# Designing a minibinder for a helix-turn-helix regulator

The target is a helix-turn-helix transcriptional regulator from Burkholderiaceae, or possibly one domain of it.

Target sequence: MDSNLVVRALGALAHEARLAIFRALVVAGPEGLPAGAIAQQIGLSPSSLSFHLKDLAHADLVTARQDGRFIYYAANFESMSGLIRFLTENCCAGAACGVPAAPDCCGGGA

Starting binder sequence: SELEELIEEMKEIAKEMPPNARRVAIRFIREGAEEAEEAHDEEAKEEMKERLKSMKDVLEFLRDLLKRYQ

In silico complex, binder last:
């Protein structure tokens, strides 16, 4: 169901700089960080950072908001929550075991 | 080879994941393995090596993240 989206998200993270940026934003929490703080923390030029942030946003992994003069970037926690829930389920997508789900989730459900 | 070794290491990481995550990780690894088979000269092999290392880092991150939510 969302497996294709998850594989694309993993592909977007398969770059040293992008993974480092994403980790920093996850640690920063919902408030995120302004671009300058990210650049300093990761050690990237502003243009390199902008390029990577666009790739991450295209994969729906980060969001941007304007707060006064600054643009803040944050990990997309709604996307992450759905991703983690899908990935940590033992058998049934979006439900506890014992509720019918997609047939390919629980094997025995045919 | 070093590329094959990286692919096998990624498969071992995937075995530590829950069923849905393992299925996705295996697809991710398969795509990387297919790209690695297309690397024919030393420059392409070096680029693929760096890419596979990045993919392995992502899988390790994902495995560790998922353990916090189990």
């Amino acid at each position: 169901m969302d497996s294709n989206l998850v594989v694309r998200a993993l592909g977007a993270l398969a770059h040293e700089a992008r993974l480092a940026i994403f980790r920093a934003l996850v640690v920063a929490g919902p408030e995120g960080l302004p671009a300058g703080a990210i650049a300093q923390q990761i050690g990237l030029s502003p243009s390199s950072l902008s390029f990577h942030l666009k790739d991450l946003a295209h994969a729906d992994l980060v969001t941007a908001r304007q707060d006064g003069r600054f643009i803040y970037y944050a990990a997309n926690f709604e996307s992450m929550s759905g991703l983690i829930r899908f990935l940590t389920e033992n058998c049934c997508a979006g439900a506890a075991c014992g509720v019918p789900a997609a047939p390919d989730c629980c094997g025995g459900g045919a | 080879s070093e590329l094959e070794e990286l692919i096998e290491e990624m498969k071992e990481i995937a075995k530590e994941m829950p069923p849905n995550a393992r299925r996705v990780a295996i697809r991710f690894i398969r795509e990387g393995a297919e790209e690695a088979e297309e690397a024919h000269d030393e420059e392409a092999k070096e680029e693929m090596k760096e890419r596979l290392k990045s993919m392995k880092d992502v899988l390790e991150f994902l495995r560790d993240l998922l353990k916090r939510y189990q």

All structures and binding outcomes here are computed predictions, not measurements.

## Where helices 2 and 3 meet the target

Does R27H/F61Q weaken the starting binder, our first parent sequence? Yes, predicted binding is far weaker, and the variant cannot be placed reliably on the target. In the parent, R27 on helix 2 hydrogen-bonds to the target's S3 and N4 and rests against its V7. F61 on helix 3 lies against the target's L19, F22 and R23. Histidine lacks arginine's reach, and glutamine replaces a hydrophobic ring with a polar amide. Either mutation could be responsible.

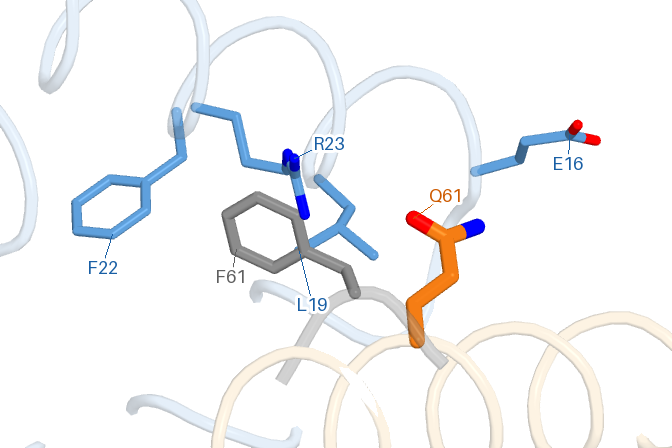
F61Q beside the target's E16, L19, F22 and R23, with the old side chain gray, the new one orange and target residues blue. Only one of the repeated predictions is pictured each time, with dashes for its possible hydrogen bonds; the text goes by what most predictions agree on, which may be fewer bonds.

Does F61I/L66V outperform the parent sequence? No, it is predicted to underperform, with no dependable bound structure. Both positions are on helix 3, where F61 covers the target's L19, F22 and R23, and L66 meets its I84 and L87. The replacements are still hydrophobic, but smaller and branched near the backbone. They may leave gaps or suit the helix less well.

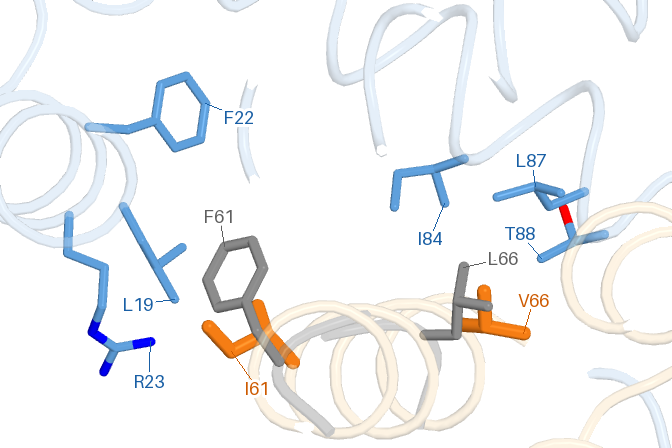
F61I and L66V with the target's L19, F22, R23, I84, L87 and T88.

Is V24A/F61W/Y69H likely to harm binding? No, it is predicted to help greatly, and the variant becomes the parent sequence. W61 keeps the phenylalanine's partners and also reaches the target's L13. On helix 2, A24 still touches the target's V6 but gives up valine's contact with its L87. Near the end of helix 3, H69 meets the target's I84 as tyrosine did. The larger ring at 61 is a plausible source of the gain, although this trial does not isolate it.

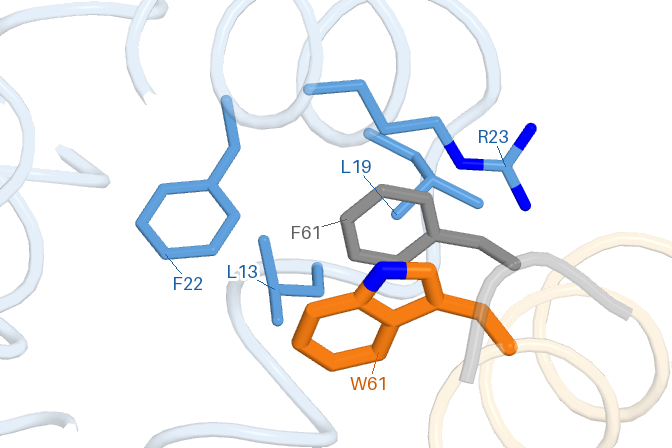
F61W with the target's L13, L19, F22 and R23.

Up, down or flat: where does R27S/F28T/E31Y take predicted binding? Sharply down, and the binding geometry becomes uncertain. All three mutations fall on helix 2. Serine is probably too short to replace R27's hydrogen bonds to the target's S3 and N4, and threonine offers little of the surface that F28 lays over the target's L10 and A14. Tyrosine adds bulk where E31 only grazes the target's V7. Their separate costs are unknown.

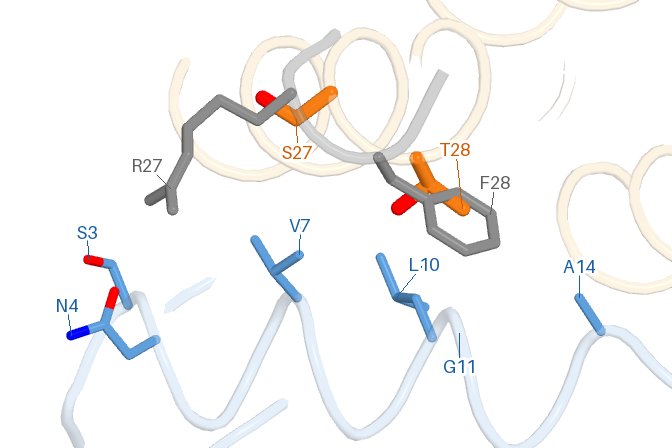
F28T and R27S with the target's S3, N4, V7, L10, G11 and A14.

## Around the target's L10, A14 and H15

Does R51H make this a weaker binder? No, predicted binding is essentially unchanged, and the parent sequence stays. Arginine and histidine at this helix 3 position both just brush the target's A14. A residue so peripheral seems to have little to lose from a shorter, mostly uncharged side chain.

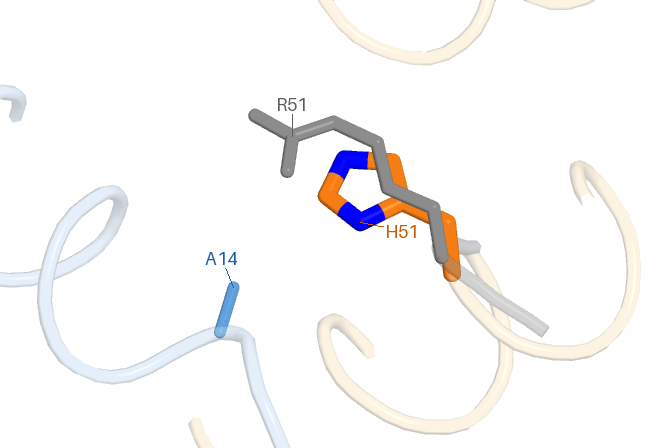
R51H beside the target's A14.

Does A21N/R23I/F28M outperform the parent sequence? No, it falls far short in the prediction, which yields no trustworthy complex. On helix 2, the small A21 sits against the target's L87, where a larger, polar asparagine may fit badly. Methionine trades F28's rigid ring over the target's L10 and A14 for a flexible chain. The binder's R23 hardly reaches the target's S3, making its loss a less obvious cause.

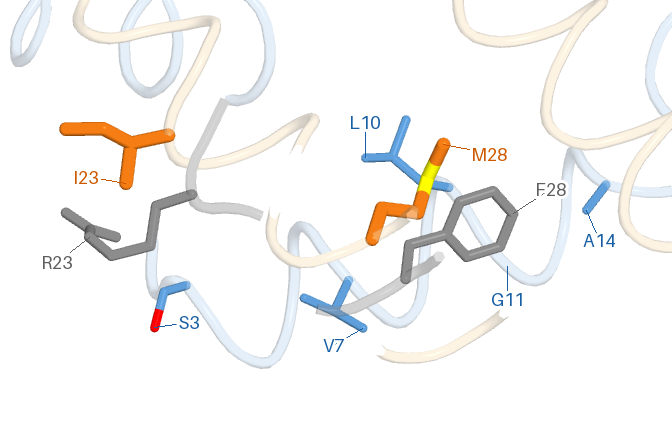
R23I and F28M with the target's S3, V7, L10, G11 and A14.

Is S54D likely to harm binding? No, it is predicted to be beneficial, and it joins the parent sequence. Serine and aspartate at this helix 3 position both contact the target's loop residues A14 and H15, so the contacts alone do not explain the gain. A short acidic side chain may interact favorably with the histidine, particularly if that ring is protonated.

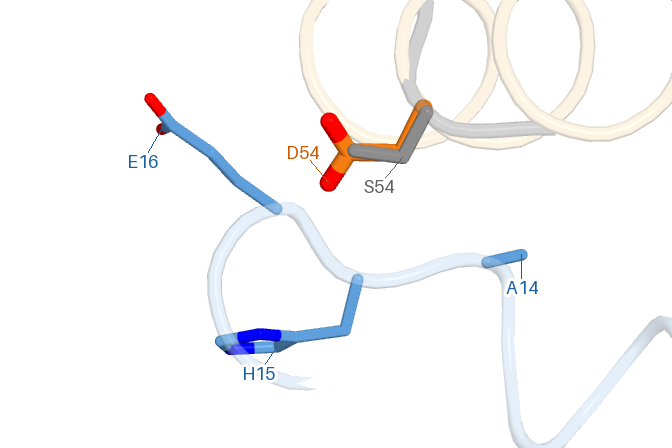
S54D with the target's A14, H15 and E16.

Does D54L/V58W send predicted binding up, down or leave it flat? Far down, with no convincing placement on the target. Leucine removes the acidic group beside the target's A14 and H15. One helical turn along, V58 fits against the target's L10, L13 and A14, and tryptophan may simply be too large for that space. Lost polarity, crowding or both could account for the result.

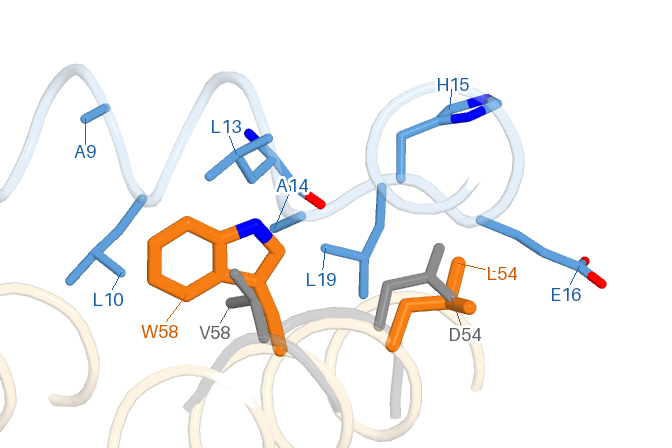
V58W and D54L, overlaid on the parent's pose, with the target's A9, L10, L13, A14, H15, E16 and L19.

## Helix 2 and the loop before it

Does L3I/A24P weaken binding? No, predicted binding is stronger, and both mutations enter the parent sequence. Position 3 on helix 1 makes no consistent target contact with either residue. In the parent's model A24 touches the target's S3 and V6, whereas P24 keeps only V6. Elsewhere, the binder's L66 gains contact with the target's I84, and its N20 stops packing against the target's F86. Proline usually strains a helix, but this near the start of helix 2 it may be accommodated and subtly reposition the binder. The contacts offer no firm explanation, and L3I may contribute through the fold.

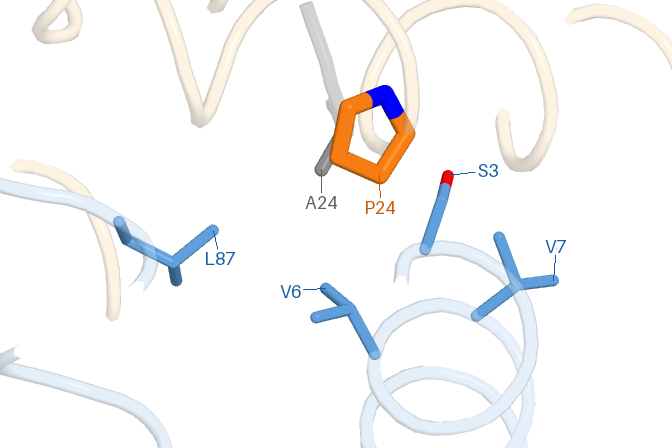
A24P with the target's S3, V6, V7 and L87.

Does E31P outperform the parent sequence? No, it is predicted to underperform badly, and its position on the target is unresolved. E31 only skims the target's V7, so little direct contact is at stake. However, it lies deeper into helix 2 than P24 does. Proline cannot donate a backbone hydrogen bond, and here it probably disrupts the helix that presents R27 and F28 to the target.

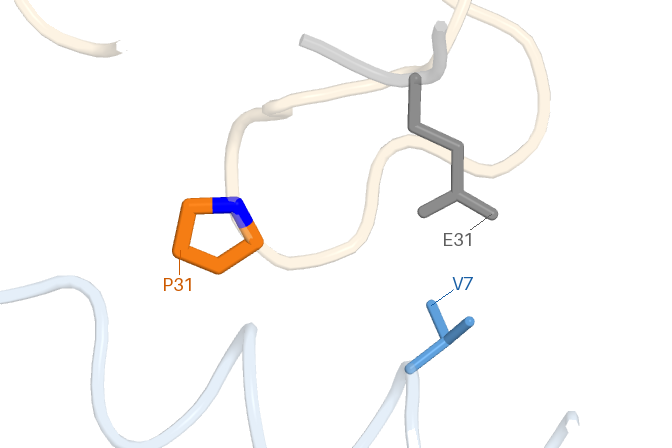
E31P, overlaid on the parent's pose, beside the target's V7.

Is N20D/E31A likely to be harmful? Yes, the predicted harm is large, and no reliable bound arrangement emerges. Early in helix 2, N20 hydrogen-bonds to the backbone of the target's F86 and leans on its L87. Aspartate has nearly the same shape but lacks the amide donor, so it could not bond to a backbone carbonyl. Alanine suits helices and replaces a residue with only a glancing contact to the target's V7. N20D is therefore the likelier cause, though it is not tested alone.

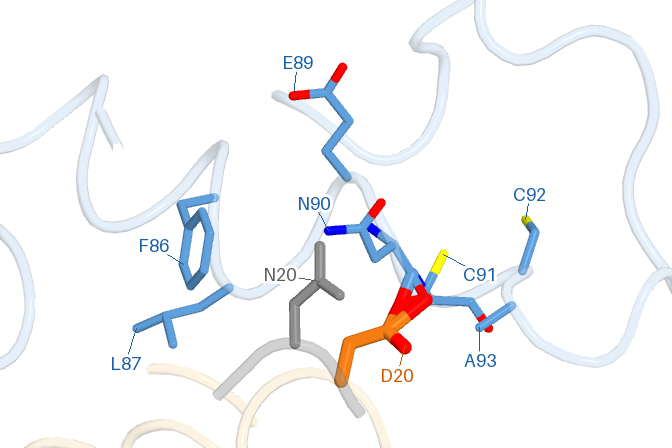
N20D with the target's F86, L87, E89, N90, C91, C92 and A93.

Up, down or flat: what is the predicted effect of P18L/L65M? Steeply down. In the loop before helix 2, L18 keeps proline's contact with the target's T88 and adds its N90. On helix 3, M65 meets the target's I84 as leucine did, and the binder's P24 now touches the target's S3. These contacts do not explain the drop. Proline may hold the loop in a useful shape, or flexible methionine may fit less snugly.

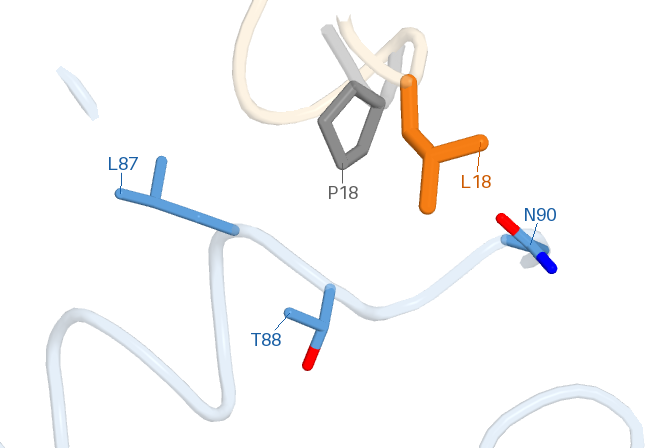
P18L with the target's L87, T88 and N90.

Does A21G/R27G/L59F make this a weaker binder? Yes, much weaker by prediction, with no well-defined complex. The glycines remove A21's methyl group from the target's L87 and R27's side chain from its S3, N4 and V7. They may also loosen helix 2. On helix 3, L59 scarcely meets the target's L10, and a phenylalanine there could crowd the binder's own core.

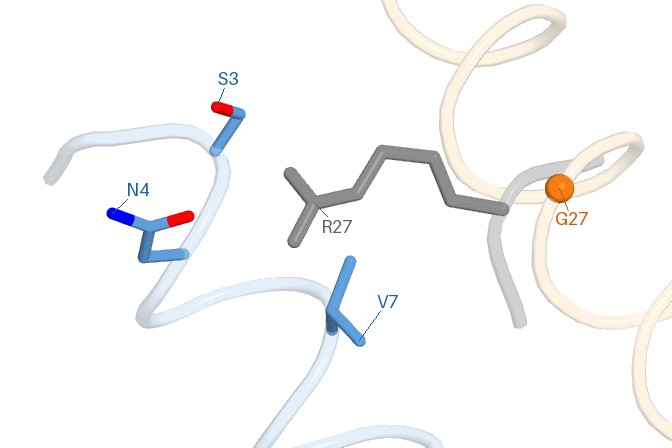
R27G with the target's S3, N4 and V7.

## Helix 3 and its neighbors on helix 2

Does R27D/D54E/L66I outperform the parent sequence? No, its predicted binding is far poorer. D27 loses arginine's hydrogen bonds to the target's S3 and N4, retaining only faint contact with S3 and V7. E54 stays against the target's H15, leaves its A14 and hydrogen-bonds to the backbone of its E16, but this brings two negative charges close together. I66 keeps the target's L87 while losing I84 and T88.

Other contacts shift too. The binder's P18 and L62 lose the target's T88 and L87, respectively, while its N20, P24 and L59 gain the target's F86, S3 and L10. The new contacts apparently cannot offset the losses and the likely charge repulsion.

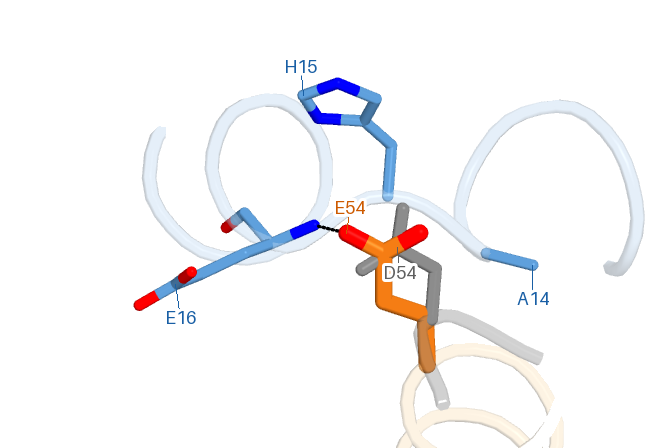
D54E with the target's A14, H15 and E16.

Is P24G/F28L/V58I likely to harm binding? Yes, severely in the prediction, which cannot settle on a bound position. Glycine removes P24's contact with the target's V6 and makes helix 2 more flexible. Leucine replaces F28's flat ring over the target's L10 and A14, and isoleucine adds bulk where V58 meets the target's L10, L13 and A14. Even these modest hydrophobic swaps may spoil the fit, though the glycine could be responsible instead.

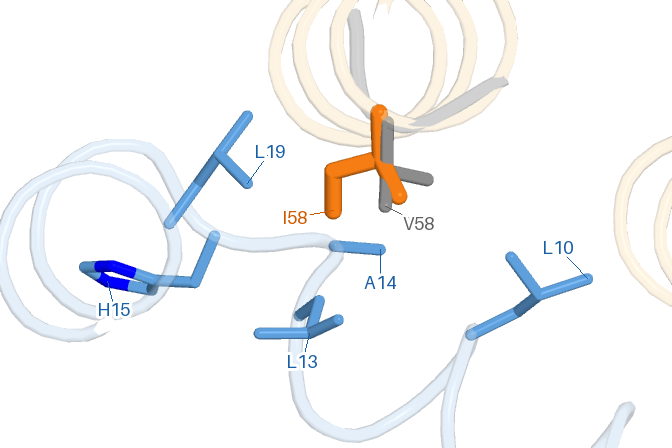
V58I, overlaid on the parent's pose, with the target's L10, L13, A14, H15 and L19.

Up, down or flat: how does V58A/H69Y affect predicted binding? About flat, so the parent sequence is retained. A58 keeps the target's L13 and A14 but loses its L10, while Y69 contacts the target's I84 as histidine does. The binder's M55, L59 and P24 pick up the target's A14, L10 and S3, respectively. Neighboring residues may thus compensate for a smaller side chain at 58, although offsetting effects of the two mutations remain possible.

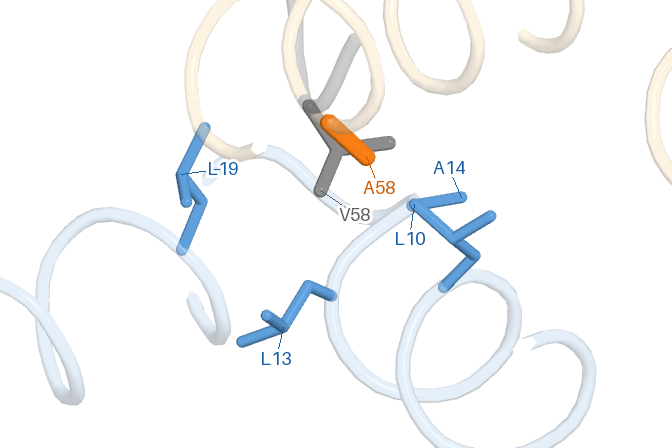
V58A with the target's L10, L13, A14 and L19.

## The complete interface

The best design carries L3I/V24P/S54D/F61W/Y69H. It is predicted to bind far better than the starting binder, and its interface is modelled with confidence.

Final binder sequence: SEIEELIEEMKEIAKEMPPNARRPAIRFIREGAEEAEEAHDEEAKEEMKERLKDMKDVLEWLRDLLKRHQ

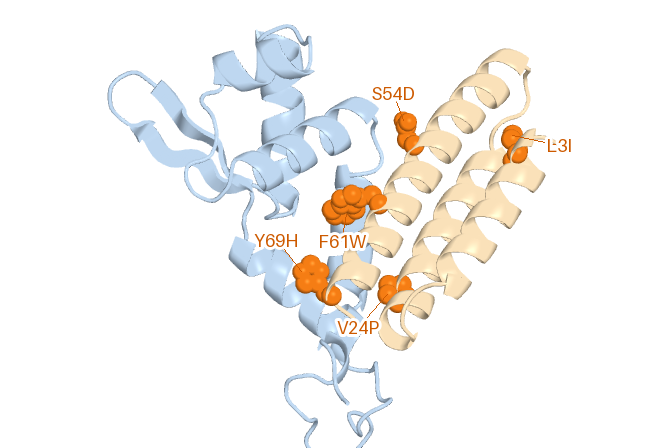
The final complex, with the target pale blue, the binder pale orange and side chains that differ from the start shown as orange spheres.

## What this target wants from a binder

The predictions favor broad hydrophobic coverage from helix 3. A large aromatic at 61 fits well, with tryptophan spanning the target's L13, L19, F22, R23 and M80. The binder's L62, L65 and L66 together cover the target's L10, I84, L87 and T88. Position 58 appears to suit a small side chain, valine or alanine, while 69 accepts histidine or tyrosine. At 54, aspartate is favored beside the target's H15.

On helix 2, the predictions favor asparagine at 20 and arginine at 27 for their hydrogen bonds, alanine at 21 against the target's L87, and phenylalanine at 28 over its L10 and A14. Compact alanine or proline serves at 24, and proline is retained at 18 in the preceding loop.

The predictions argue against proline at 31. They also caution against losing the hydrogen-bond donors at 20 and 27, putting glycine in helix 2, shrinking the aromatics at 28 and 61, enlarging 58, or extending an acidic side chain toward the target's E16. These last cautions come from combined mutations, so each is less certain on its own.